A site built from helices asks a binder to fit rows of projecting side chains, since the backbone's hydrogen-bonding groups are mostly paired already. On the S23 ribosomal protein from Acidobacteriaceae, those side chains mixed charged, polar and nonpolar groups, so a nanobody had to cover greasy surface without stranding polar atoms away from water. All structures described here were computer models, and the binding outcomes were predicted from them rather than measured.

Target sequence: MQDFRQLAVWKRAHLLVLHIYEASEAMPEAERFGLLLNLRRTAISVASKIAEGSGRGSDAKFAIELRRSRAAITELEYLLLLSRDLGHLPETQFQSLTEEIVEVRKMISGLISRLTTAP

Starting nanobody: EVQLVESGGGLVQPGRSLTLSCAASGFTFSSRSMGWYRQAPGKQRELVAAIFRRFAIDADSVKGRFTISRDNAKNSIYLQMNSLRPEDTALYYCALAKGAQLSSTSDANYYWGQGTQVTVSS

Numbering runs sequentially along each chain and follows no antibody scheme. Each candidate was made from the best nanobody so far, called the parent.

The first candidate, G99V in CDR3, was predicted to be tolerated, with about the same affinity as the starting design, which remained the parent. Valine added a branched nonpolar group at a flexible point in the loop. Neither nanobody could be placed reliably on the target, so no contacts could be compared.

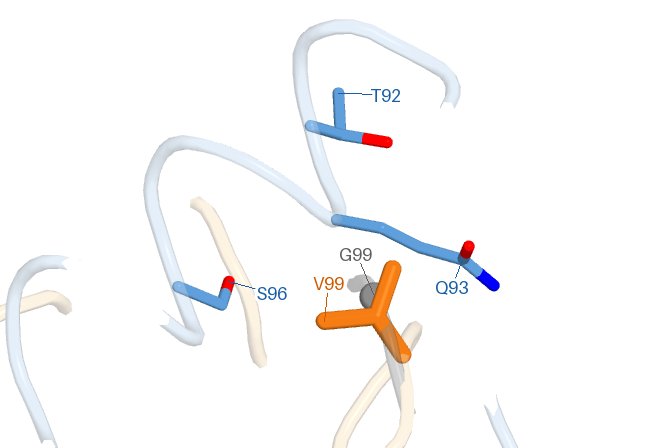
G99V is shown near target T92, Q93 and S96, with old side chains in gray, new ones in orange and target residues in blue throughout the close-ups. Dashes in these pictures mark polar contacts in a single prediction; a bond that most other predictions lack is treated as absent in the text.

With G99D, predicted affinity decreased, and the parent was kept. The binding geometry was again uncertain. Because valine had been tolerated here, aspartate's negative charge was a likelier cause than the loss of glycine's flexibility.

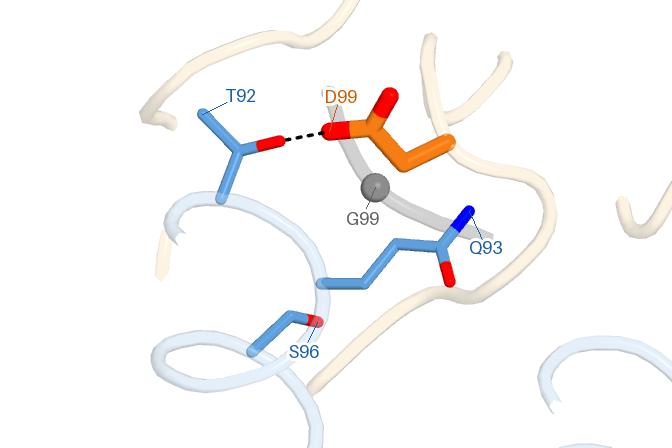
G99D is shown with target T92, Q93 and S96.

The CDR3 pair S103Y/N109Q was predicted to bind more weakly than the parent. It replaced a small hydroxyl side chain with a phenol and lengthened an amide. Without a dependable model of the complex, the loss could not be traced to either substitution.

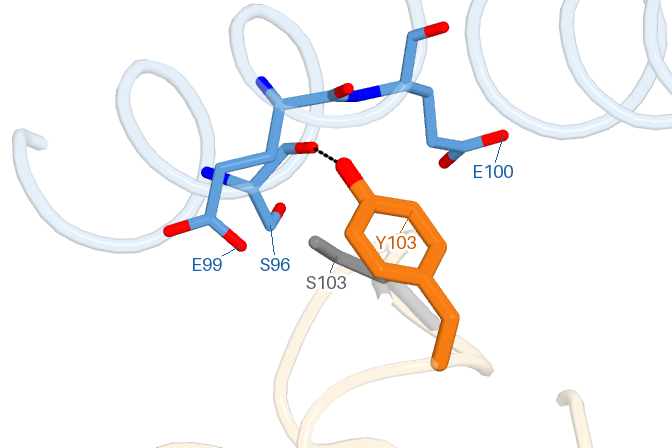
S103Y is shown with target S96, E99 and E100.

R53Y, in CDR2, was predicted to be damaging and was set aside. It exchanged a flexible, positively charged side chain for a neutral aromatic one. The charge may have mattered, but neither version settled into a clear orientation that could support this reading.

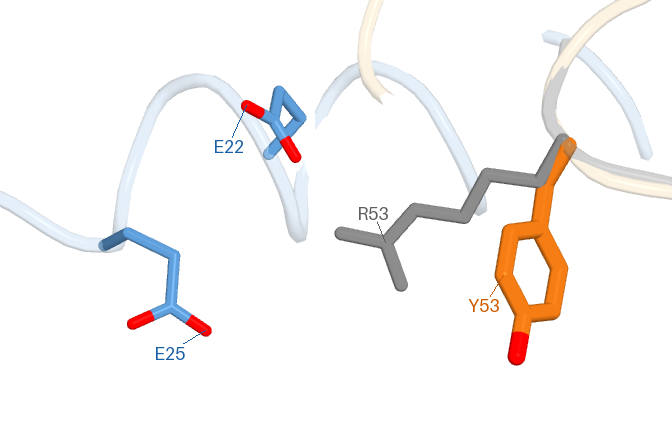
R53Y is shown beside target E22 and E25.

For S31R/F55T, predicted affinity decreased. CDR1 gained a positive charge, while CDR2 lost a large hydrophobic ring to a small polar group. The interface remained unresolved and offered no explanation, and the starting design stayed the parent.

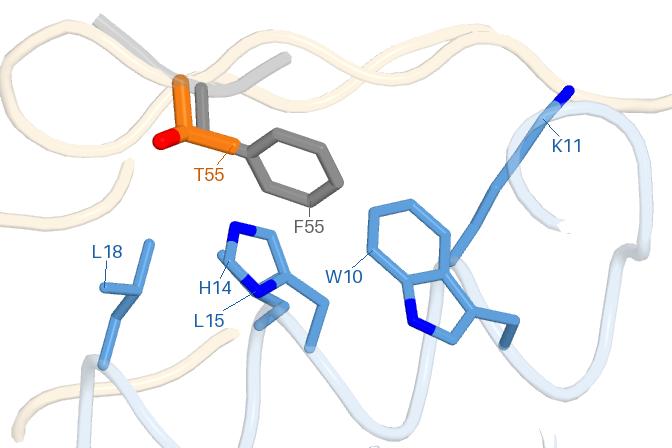
F55T is shown with target W10, K11, H14, L15 and L18.

S33T/D107T was predicted to bind far more tightly and became the parent. The nanobody now took a well-defined position, in which T33 of CDR1 hydrogen-bonded to target H19 and rested against it. Threonine keeps serine's hydroxyl and adds a methyl group, which plausibly suited a histidine ring offering both polar atoms and a flat face. T107 in CDR3 made no lasting contact with the target, although removing a negative charge could have helped indirectly. The gain therefore belonged to the pair.

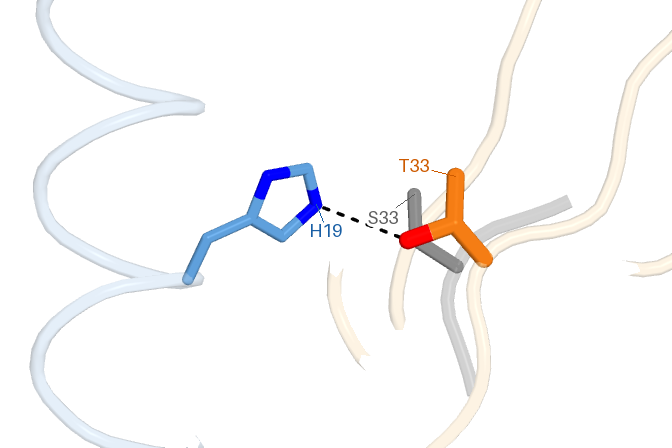
S33T is shown beside target H19.

On this parent, S103Y was predicted to bind far more weakly. Binder S103 had hydrogen-bonded to target E99, whereas the tyrosine lay against target R12, E100 and E103. Binder S104 took over the bond to E99 and binder I57 reached R12, but binder L102 lost its contact with target L15 and its backbone hydrogen bond to target E100. The bulky ring seemed to gain its own contacts by unseating its neighbor.

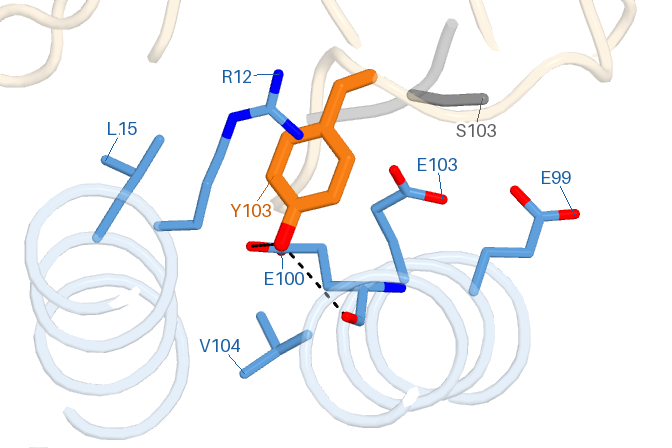
S103Y is shown among target R12, L15, E99, E100, E103 and V104.

F55V/Q101T brought a large decrease in predicted affinity. In the parent, F55 lay across target W10, K11, H14, L15 and L18, and Q101 in CDR3 touched target S96. The candidate could no longer be positioned with confidence. Valine was probably too small to cover the ring's patch, though shortening Q101 may also have contributed.

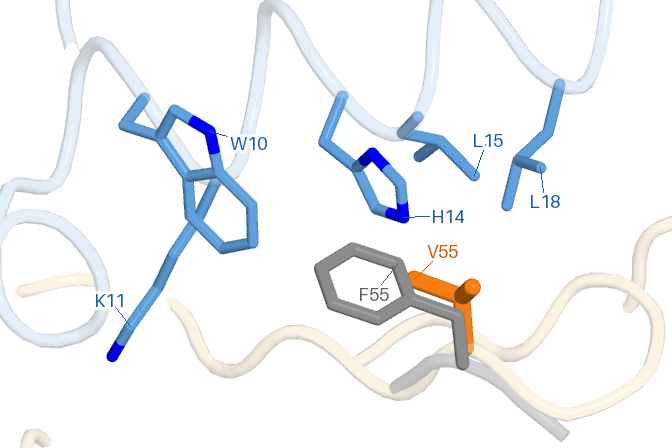
F55V is shown with the variant laid onto the parent's pose, near target W10, K11, H14, L15 and L18.

S106R, in CDR3, was predicted to be strongly damaging. The serine had only grazed target E99, and arginine made fuller contact with it, while binder Q101 reached target E100. However, binder A100 left target E22, and binder L102 lost its hold on target L15 and E100. Placing a positive charge beside an acid apparently could not compensate for disturbing the rest of the loop.

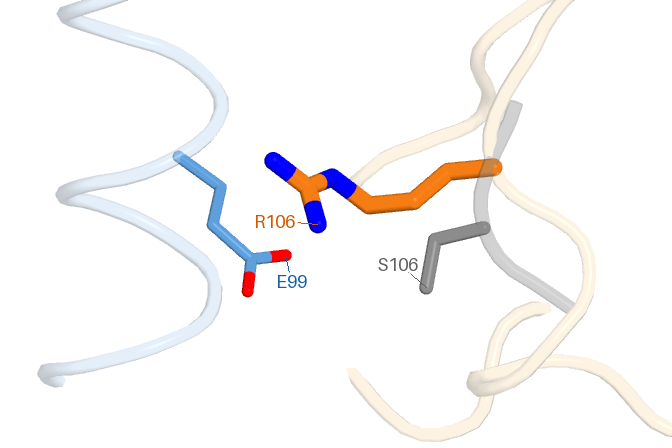
S106R is shown beside target E99, with the parent laid onto the variant's pose.

With S103K, predicted affinity decreased sharply, and the parent was retained. Serine's hydrogen bond to target E99 gave way to a complex with no reliable geometry. Lysine might have seemed a natural partner for glutamate, but this result and the tyrosine one together suggested that the position needed a small side chain.

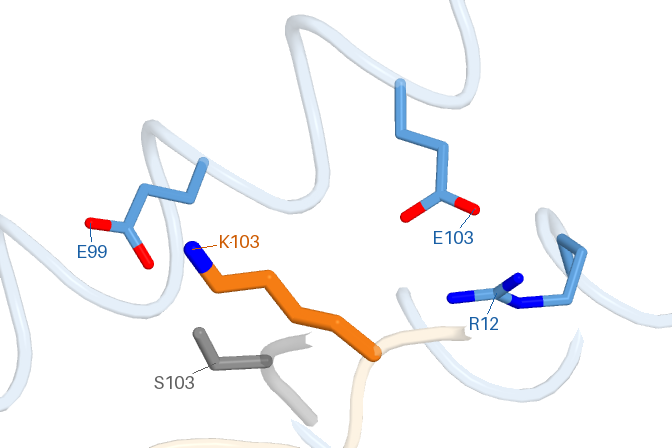
S103K is shown with target R12, E99 and E103.

The CDR2 substitution I57L was predicted to be advantageous and was carried forward. Isoleucine had touched target K11, and leucine kept that contact while also reaching target L15. Moving the branch point farther from the backbone probably fitted the same nonpolar volume more closely to the helix. In CDR3, binder S103 and the backbone of binder S104 also gained hydrogen bonds to target E103, so the benefit may not have been purely local.

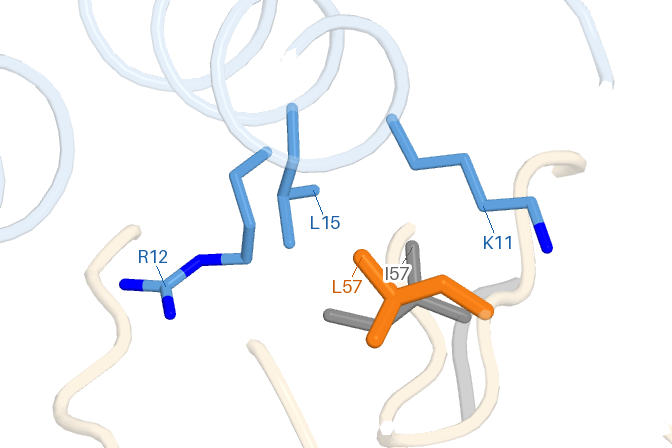
I57L is shown with target K11, R12 and L15.

G99V, made on the parent carrying S33T/I57L/D107T, increased predicted affinity and was kept. Glycine had made no persistent contact, whereas valine nestled against target T92 and Q93. Backbone hydrogen bonds also appeared from binder A100 to target Q93 and from binder L102 to target R12, suggesting that valine steadied the loop as well as adding surface. The same substitution had been neutral in the starting design, so its value apparently depended on the rest of the interface being in place.

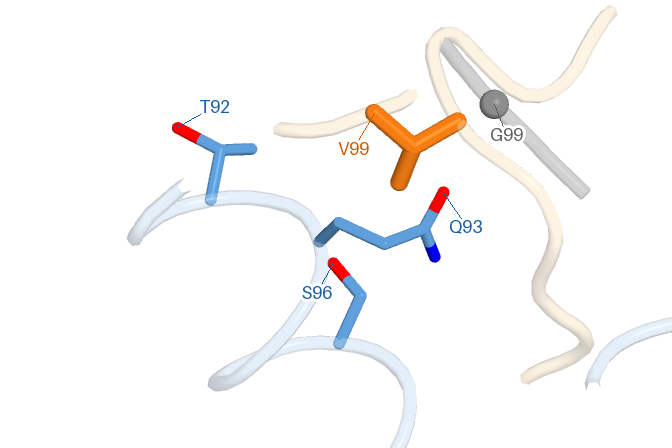
G99V is shown beside target T92, Q93 and S96.

A100Y, at the next CDR3 position, was predicted to bind much more weakly. Alanine had sat against target H19 and E22, with its backbone bonded to target Q93. Tyrosine spread farther, onto target A23, Q93 and L97, and its backbone bonded instead to target H19 and S96. Binder Q101 shifted from target S96 to E99, and binder T33 lost its close fit against H19. New contacts from binder K63 to target Q6 and from binder V99 to S96 did not offset these changes. The ring probably crowded a space that alanine already fitted.

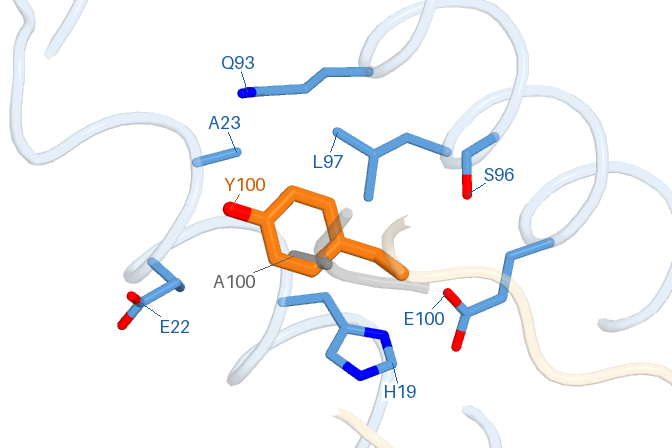
A100Y is shown among target H19, E22, A23, Q93, S96, L97 and E100.

T33S/F55N was predicted to be severely damaging. Binder S33 kept the hydrogen bond to target H19 but lost threonine's packing. Binder N55 hydrogen-bonded to target H14 and touched target L18, giving up W10, K11 and L15. Although binder L57 reached target R12, binder V99 parted from target T92 and binder L102 from target L15. Lost nonpolar contact was the likely cost, but it could not be divided between the substitutions.

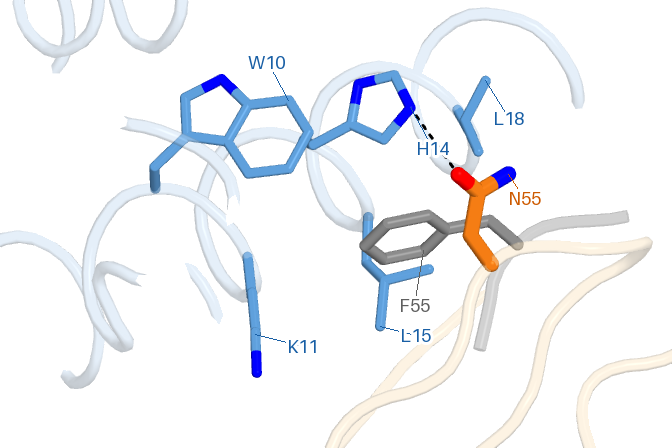
F55N is shown with target W10, K11, H14, L15 and L18.

For F55Q alone, predicted affinity decreased steeply. Glutamine still touched target H14 and L18, but no longer W10, K11 or L15. Binder L57 also lost target L15, binder V99 lost target T92, and the backbone of binder L102 lost its bond to target R12. This candidate isolated position 55 and suggested that its ring supported the seating of both CDR2 and CDR3.

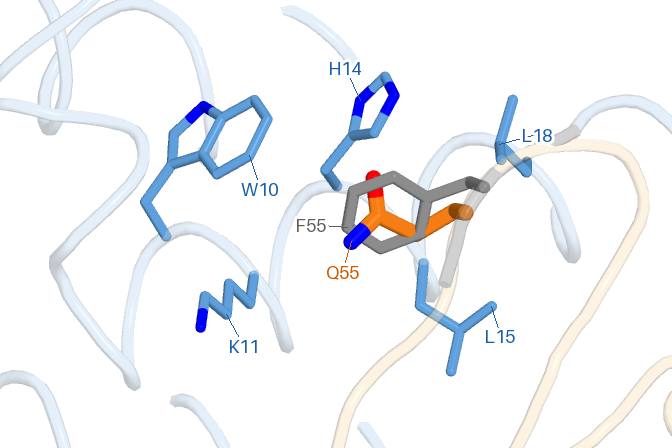
F55Q is shown with target W10, K11, H14, L15 and L18.

The best design overall carried S33T/I57L/G99V/D107T. It had a confidently modeled interface and was predicted to bind far more tightly than the starting nanobody.

Final nanobody: EVQLVESGGGLVQPGRSLTLSCAASGFTFSSRTMGWYRQAPGKQRELVAAIFRRFALDADSVKGRFTISRDNAKNSIYLQMNSLRPEDTALYYCALAKVAQLSSTSTANYYWGQGTQVTVSS

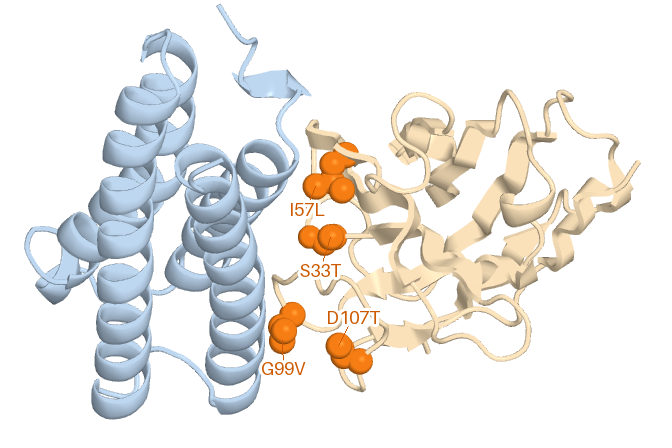
The whole final complex is shown with the target in pale blue, the binder in pale orange and the side chains that differ from the start as orange spheres.

The predictions favored a binder that covered the target surface around L15 and L18 with large nonpolar side chains. In CDR2, this meant phenylalanine at 55 and leucine at 57, alongside the unvaried F52, which lay over target L15, L18, H19 and E22. Salt bridges from binder R53 to target E22 and from binder D58 to target K11 flanked this patch. Threonine at binder position 33 offered target H19 both a hydrogen bond and packing, although its benefit was never separated from that of D107T.

In CDR3, the predictions favored compact side chains around a well-seated L102: valine at 99 against target T92 and Q93, alanine at 100 against target H19 and E22, and serine at 103 bonded to target E103. Binder L102 rested on target R12 and L15, with backbone bonds to R12 and E100. Neutral polar groups completed the interface, with binder Q101 and N109 bonding to target S96, and binder S104 to target R12 and E103.

The models disfavored smaller or polar replacements for binder F55, bulky residues at 100 or 103, and long positive side chains at 103 or 106, despite the target's nearby glutamates. Aspartate at 99 and tyrosine at 53 were also unfavorable, though tested only in the starting design. Larger side chains often made new contacts while their neighbors lost old ones, so the predictions favored additions that left the surrounding interface intact.